Scientist: This site on a DUF2442 domain-containing protein from the Terrabacteria group mixes hydrophobic side chains with charges and exposed backbone. How can a nanobody cover the greasy parts while giving the polar groups partners to replace water?

The target is: MFEFNGIVYADTPEELLKITEAKVTGRKMMLLTFSSGEQRVFDAEILKGEVFEPLEDDTIFENFTIVHGVITWMNEEIDCAPEYMYDHSYPYSYEELA

The starting nanobody is: QVQLVESGGGLVQPGGSLRLSCAASGFTSPIIAMGWYRQAPGKQRELVARFILGVYIKYADSVKGRFTISGDNAKNTVYLQMNSLKPEDTAVYYCNANTASGNPSSGANDYWGQGTQVTVSS

Here is the predicted structure of the unmutated complex.
Amino acid sequence: MFEFNGIVYADTPEELLKITEAKVTGRKMMLLTFSSGEQRVFDAEILKGEVFEPLEDDTIFENFTIVHGVITWMNEEIDCAPEYMYDHSYPYSYEELA
Amino acid sequence: QVQLVESGGGLVQPGGSLRLSCAASGFTSPIIAMGWYRQAPGKQRELVARFILGVYIKYADSVKGRFTISGDNAKNTVYLQMNSLKPEDTAVYYCNANTASGNPSSGANDYWGQGTQVTVSS
Repeated sequence: MFEFNGIVYADTPEELLKITEAKVTGRKMMLLTFSSGEQRVFDAEILKGEVFEPLEDDTIFENFTIVHGVITWMNEEIDCAPEYMYDHSYPYSYEELA
Repeated sequence: QVQLVESGGGLVQPGGSLRLSCAASGFTSPIIAMGWYRQAPGKQRELVARFILGVYIKYADSVKGRFTISGDNAKNTVYLQMNSLKPEDTAVYYCNANTASGNPSSGANDYWGQGTQVTVSS
């Protein structure tokens, strides 16, 4: 795992962040589990702009899929990078289920 | 048995102030977010302000500097202080709370109050 002459070789360290589980916890609010095992609360109200306007419909927002560790909506027409969601989320320590 | 009860709405002139209250009761799961949305006639419901995890605060851009959300954990109550009110703030204001657990298919993790009308008119 190393860089040589500015070229990153295939055995680089694990650097791609992935979402392994997600749960809509209310209007435009998600509880995400990342590949590190860390859980974070993502407030999707920060997603602004024309491409994200369909997410104002709760049924569209709730109907997400996870594709290769990425949250997507509307058959992958809308997505959000896991790194972006991590950087704009809040740490959650969830020790009790219920 | 879960209840969110709003109060404090009313009619006020432009430039005036109102303070909304939302008292929460009957929750058995941890609340992860709590705050206010508003809906004007013919418009979509929009976020006004909310607490996330009891410490992080989010405001809509249109209310920053004019509205302040605060909380009283001893009373399970959140407040919205609305200053410098404008006619465009006229809406029904809804209290909302989200929990981390519950059955999503039954809506058991997303709770709404009945709403309180705020009217800003000259």

Colleague: The structures and binding effects are all model predictions, so experiments could tell a different story. Numbering runs sequentially along each chain, not by an antibody scheme. Each mutant is compared with the template, the best design so far.

Scientist: What does N109Y in CDR3 do?

Colleague: The starting nanobody has no reliable pose, so Asn109 has no contacts to describe. Predicted affinity rises sharply, and this mutant becomes the template. Tyr109 rests against target Val24 and Glu62, where its broad ring may help settle the loop.

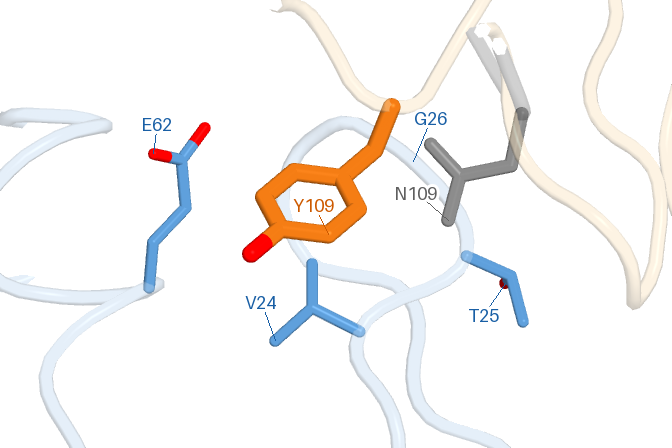
N109Y near target Val24 and Glu62, with the old binder overlaid on the new pose, the old side chain gray, the new orange and target residues blue. In every panel, a dashed line is a polar contact in that particular model; the description keeps to bonds found in a majority of the models.

Scientist: And S101W, in the same loop?

Colleague: Ser101 grazes target Lys23. Predicted affinity falls steeply, and no convincing pose remains. Tryptophan may be too bulky here.

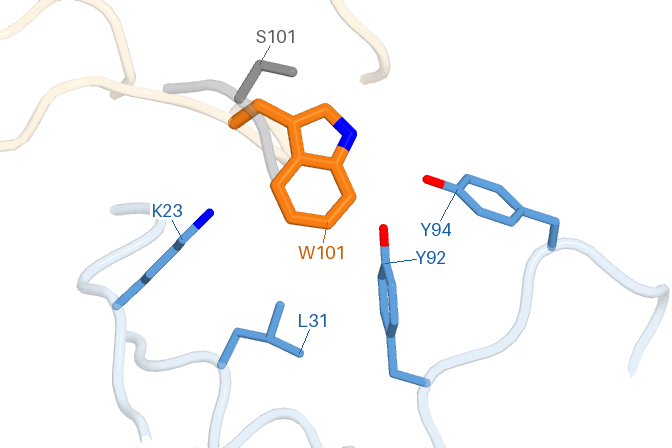
S101W with target Lys23, Leu31, Tyr92 and Tyr94.

Scientist: What about V55R in CDR2?

Colleague: Val55 has no lasting target contact. Predicted affinity rises, so the swap is kept. Arg55 has no steady partner either, but binder Arg50 gains packing against target Asp43 while binder Ile52 leaves target Met29. The effect may be indirect, perhaps through attraction to an acidic target.

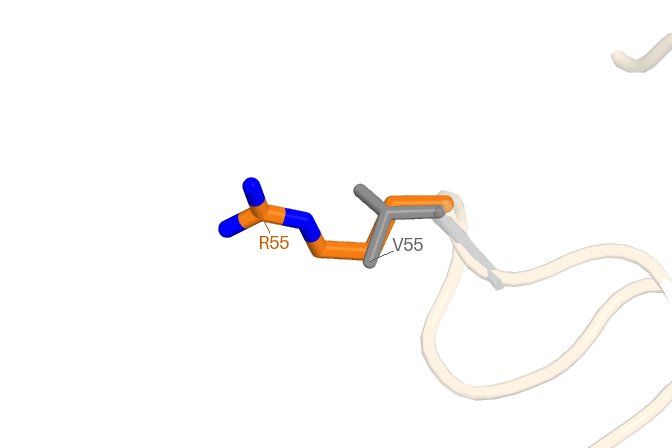
V55R, with no target residue near enough to draw.

Scientist: Suppose CDR2 takes L53S/Y56D.

Colleague: Leu53 lies against target Val41 and Tyr92, and Tyr56 against target Tyr90. There is a large fall in predicted affinity, and the placement becomes uncertain. Small polar residues probably cover this hydrophobic patch poorly, though the swaps cannot be judged separately.

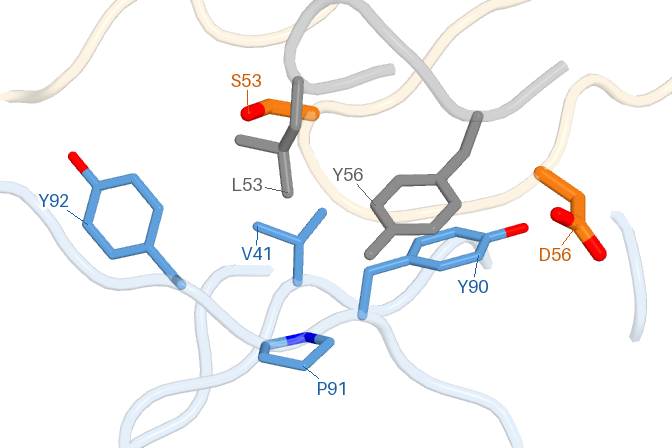
L53S/Y56D overlaid on the earlier pose, near target Val41, Tyr90 and Tyr92.

Scientist: How does R50W/S101A fare?

Colleague: Arg50 in CDR2 forms a salt bridge with target Asp43, packs against Met29 and hydrogen-bonds to the Arg27 backbone. Binder Ser101 skims target Lys23. Predicted affinity falls heavily, leaving no dependable pose. Losing arginine's charge and hydrogen bonding is a plausible cause.

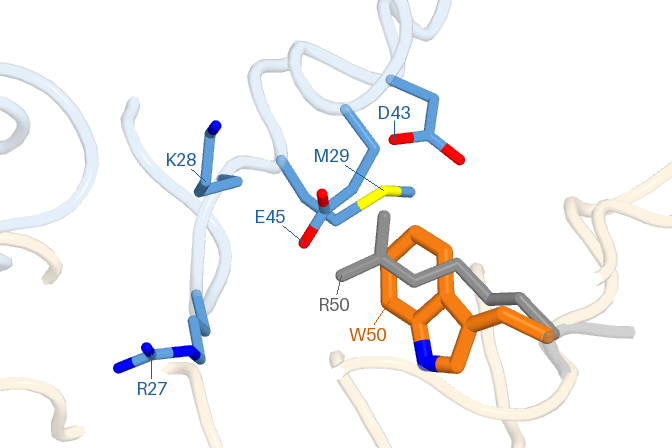
R50W overlaid on the earlier pose, near target Arg27, Met29 and Asp43.

Scientist: What happens with D110N in CDR3?

Colleague: Asp110 touches target Gly26 and hydrogen-bonds to the Arg27 backbone. Predicted affinity falls sharply. Asn110 keeps the Gly26 contact but loses the bond, while binder Pro30 and Leu53 pick up target Leu97 and Tyr90, respectively. In this template, the lost bond may outweigh the added packing.

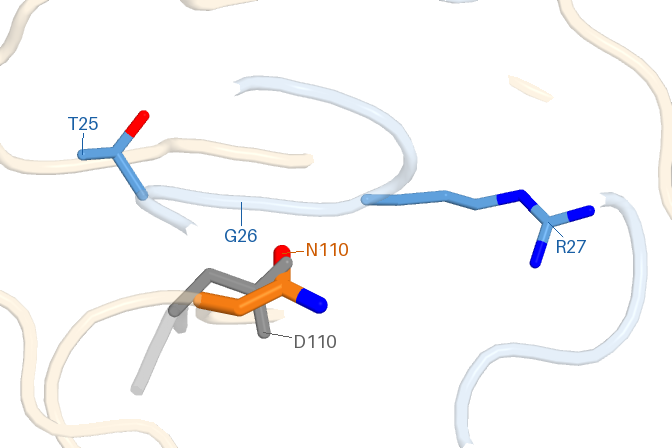
D110N beside target Thr25, Gly26 and Arg27.

Scientist: And K58R/T99L?

Colleague: Lys58 in CDR2 brushes target Asp43, Glu45 and Ile46, and Thr99 in CDR3 grazes target Thr25. Predicted affinity rises, and both swaps join the template. Arg58 forms a salt bridge with Asp43, bonds to the Glu45 backbone and packs against Ile46, despite approaching the target's positive Lys48. Binder Tyr37 also gains a hydrogen bond to Glu45. Leu99 still hardly meets Thr25, so the contacts suggest arginine's broad charged group helps, without isolating it.

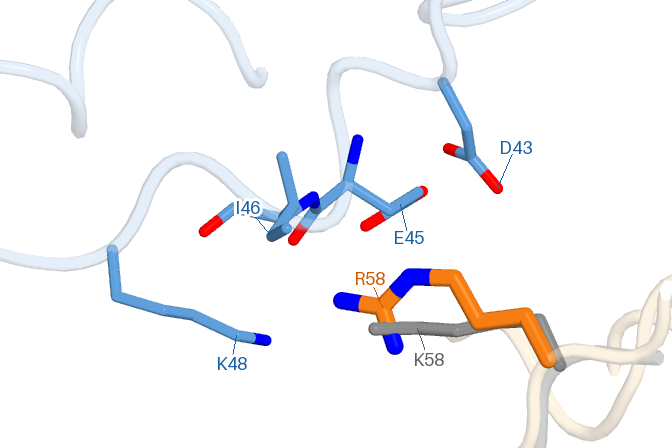
K58R with target Asp43, Glu45, Ile46 and Lys48.

Scientist: What comes of R50F/Y56W/L99V?

Colleague: Arg50 holds target Arg27, Met29 and Asp43, Tyr56 meets target Tyr90, and Leu99 brushes target Thr25. Predicted affinity falls far below the template's, with no trustworthy pose. Phenylalanine cannot replace arginine's polar bonds, which may explain part of that.

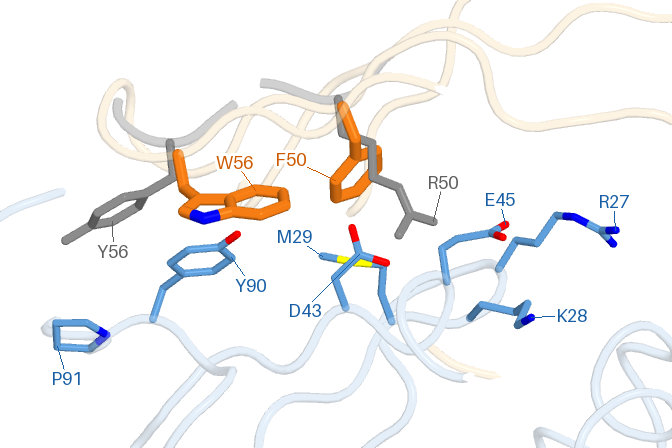
R50F/Y56W overlaid on the earlier pose, near target Arg27, Met29, Asp43 and Tyr90.

Scientist: How about R50F/I52V/N98G?

Colleague: Arg50 has those same partners, and Ile52 in CDR2 touches target Asp43 and Tyr90. Asn98 in CDR3 contacts target Thr25 and Met29 and bonds to the Gly26 backbone. Predicted affinity falls greatly, and the pose is unresolved. The combination probably removes both packing and polar anchors.

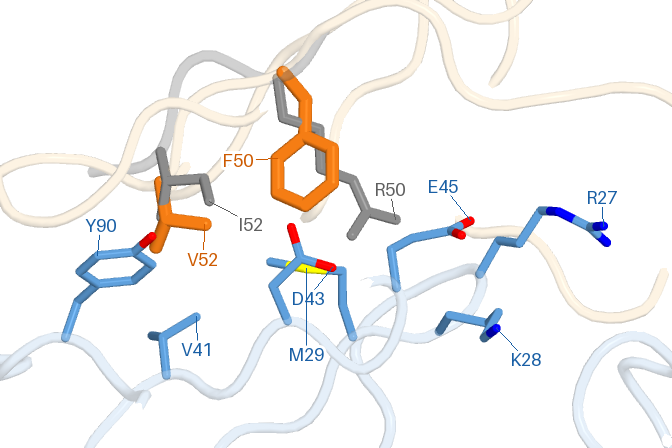
R50F/I52V overlaid on the earlier pose, near target Met29, Asp43 and Tyr90.

Scientist: What does P30R/N103R/D110N give?

Colleague: Pro30 in CDR1 lies against target Tyr94 and Leu97, Asn103 in CDR3 has no steady partner, and Asp110 meets target Gly26 and the Arg27 backbone. Predicted affinity rises, making this the template. Arg30 packs against target Tyr92 and pairs with Glu96, while Arg103 pairs with target Glu62. Asn110 now keeps the backbone bond and adds a hydrogen bond to target Asp58. D110N was unfavorable alone, so either its surroundings now suit it or the new salt bridges may cover its cost.

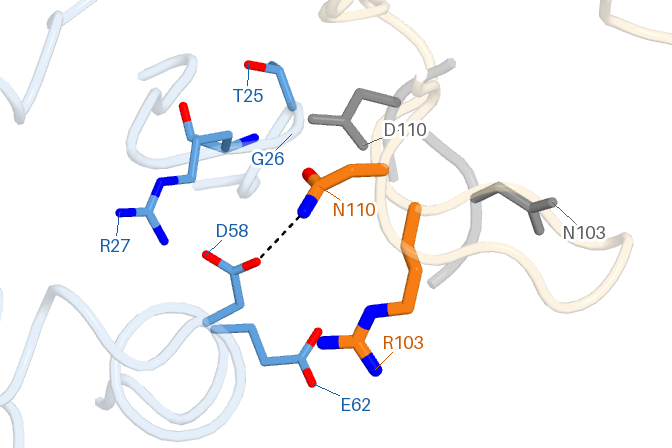
N103R/D110N with target Gly26, Arg27, Asp58 and Glu62.

Scientist: And I52A/A97K/L99I?

Colleague: Ile52 contacts target Met29, Asp43 and Tyr90. In CDR3, Ala97 grazes target Thr25, and Leu99 now shares a backbone-to-backbone hydrogen bond with it. Predicted affinity falls steeply, with no clear placement. Alanine may leave a gap, or lysine may crowd the interface.

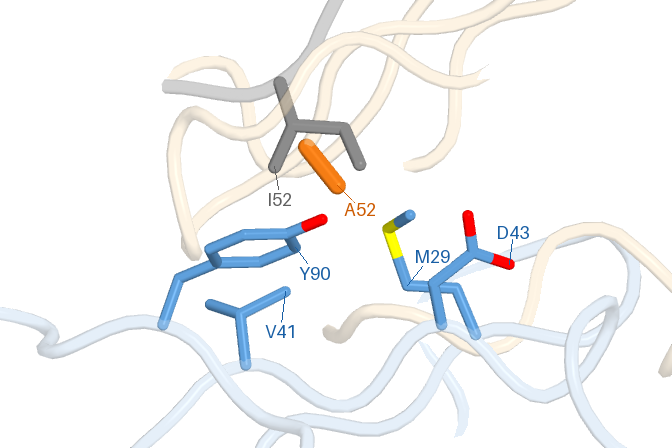
I52A overlaid on the earlier pose, near target Met29, Val41, Asp43 and Tyr90.

Scientist: Where does R30E/R50Y/S101R lead?

Colleague: Arg30 and Arg50 pair with target Glu96 and Asp43, respectively, while Ser101 skims target Lys23. The fall in predicted affinity is large, and no reliable pose emerges. Removing both salt bridges and bringing like charges together could each contribute.

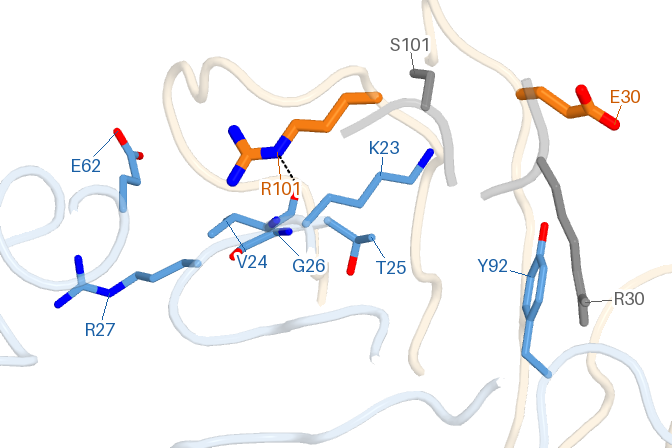
R30E/S101R with target Lys23, Glu62 and Tyr92.

Scientist: What about R30M alone?

Colleague: Arg30 contacts target Tyr92 and Glu96. Predicted affinity falls sharply. The binder's new Met30 rests against target Tyr94 and Leu97, the pose shifts, and binder Ile32 and Ala33 lose target Met29. Hydrophobic contact apparently cannot stand in for the salt bridge in this template.

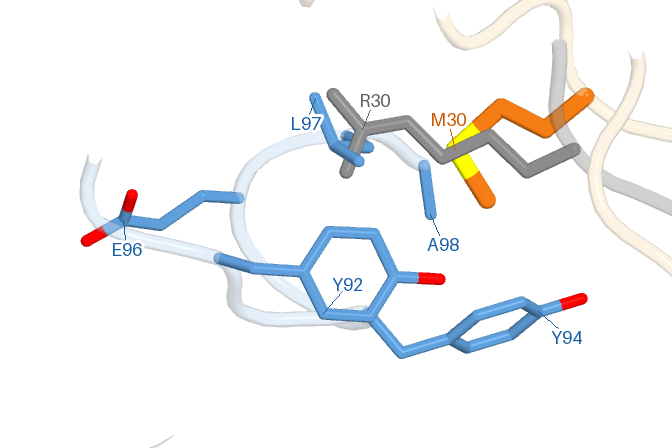
R30M with target Tyr92, Tyr94, Glu96 and Leu97.

Scientist: How does N98Y turn out?

Colleague: Asn98 hydrogen-bonds to target Thr25 and the Gly26 backbone and touches Met29. With tyrosine, predicted affinity falls heavily and the pose becomes uncertain. A compact polar side chain seems to fit best, consistent with the earlier mutant carrying glycine here.

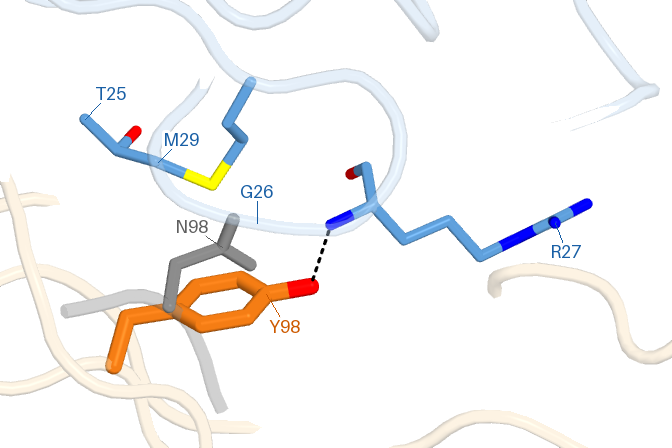
N98Y with target Thr25, Gly26, Arg27 and Met29.

Scientist: And L99A/G102E in CDR3?

Colleague: Leu99 has its backbone bond to target Thr25, and Gly102 lightly brushes target Lys23, Val24 and Thr25. Predicted affinity falls a long way. Ala99 loses the bond, Glu102 finds no stable partner, and binder Ile32, Ala33 and Ile52 leave target Met29. Alanine has the same backbone groups as leucine, so a change in loop shape seems likely.

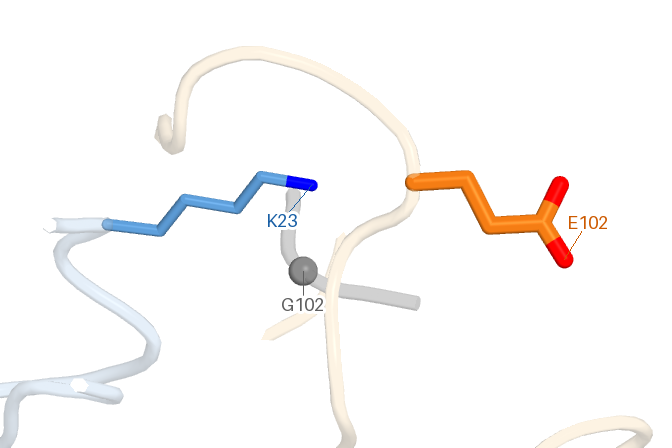
G102E near target Lys23, with the old binder overlaid on the new pose.

Scientist: What does I32V do in CDR1?

Colleague: Ile32 sits among target Thr25, Met29, Val41 and Tyr92. Predicted affinity falls sharply. Val32 retains only Val41, the pose moves, and binder Arg30 and Arg50 lose packing against target Tyr92 and Asp43, respectively. Isoleucine's extra carbon probably helps seat the whole interface.

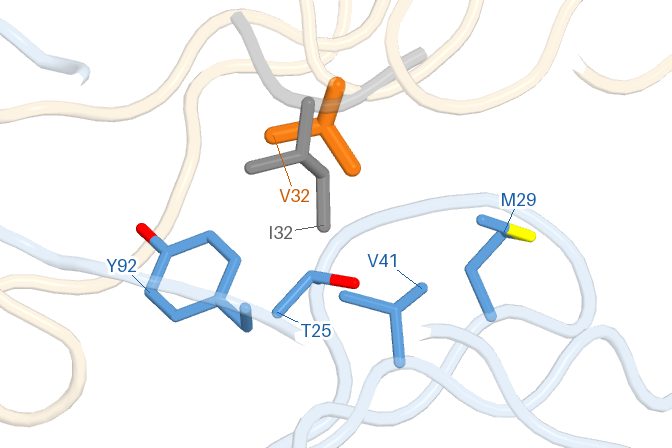
I32V with target Thr25, Met29, Val41 and Tyr92.

Scientist: Which design comes out best overall?

Colleague: The one carrying P30R/V55R/K58R/T99L/N103R/N109Y/D110N, with a confidently modelled interface and predicted affinity far above the start.

Its sequence is: QVQLVESGGGLVQPGGSLRLSCAASGFTSRIIAMGWYRQAPGKQRELVARFILGRYIRYADSVKGRFTISGDNAKNTVYLQMNSLKPEDTAVYYCNANLASGRPSSGAYNYWGQGTQVTVSS

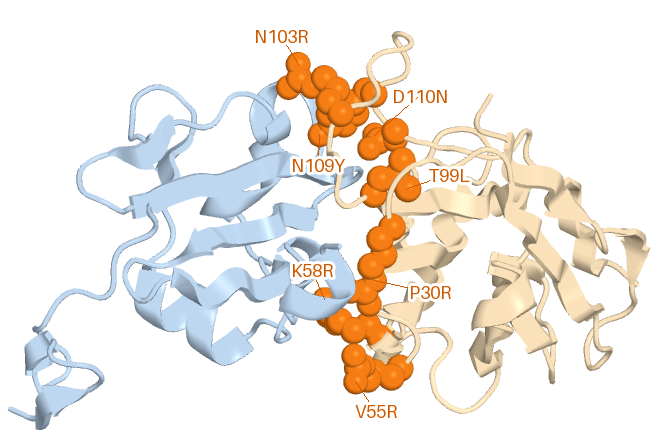
The final complex, with the target pale blue, the binder pale orange and side chains that differ from the start as orange spheres.

Scientist: So what does this target want from a binder?

Colleague: The predictions favor a hydrophobic center, with binder Ile32, Ala33, Ile52, Leu53 and Tyr56 covering target Met29, Val41, Tyr90 and Tyr92. Around it, they favor arginines at binder positions 30, 50 and 103, facing target Glu96, Asp43 and Glu62. Compact polar residues at 98 and 110, together with the backbone of 99 and 100, supply hydrogen bonds along the target stretch from Lys23 to Arg27. The choice between aspartate and asparagine at 110 may depend on context.

Framework Tyr37, Leu47 and Trp112 add contacts around target Arg27 and Glu45, while binder Arg58 ends up packing only against target Ile46. Binder Tyr109 and Arg55 are each favored when introduced, though neither is among the final contacts.

The predictions argue against trimming Ile32, replacing Arg30 with a neutral chain like methionine, or putting large rings at 98 or 101. Every mutant lacking Arg50 also fares much worse, though always alongside other swaps, so the safer choice is to keep that arginine facing target Asp43.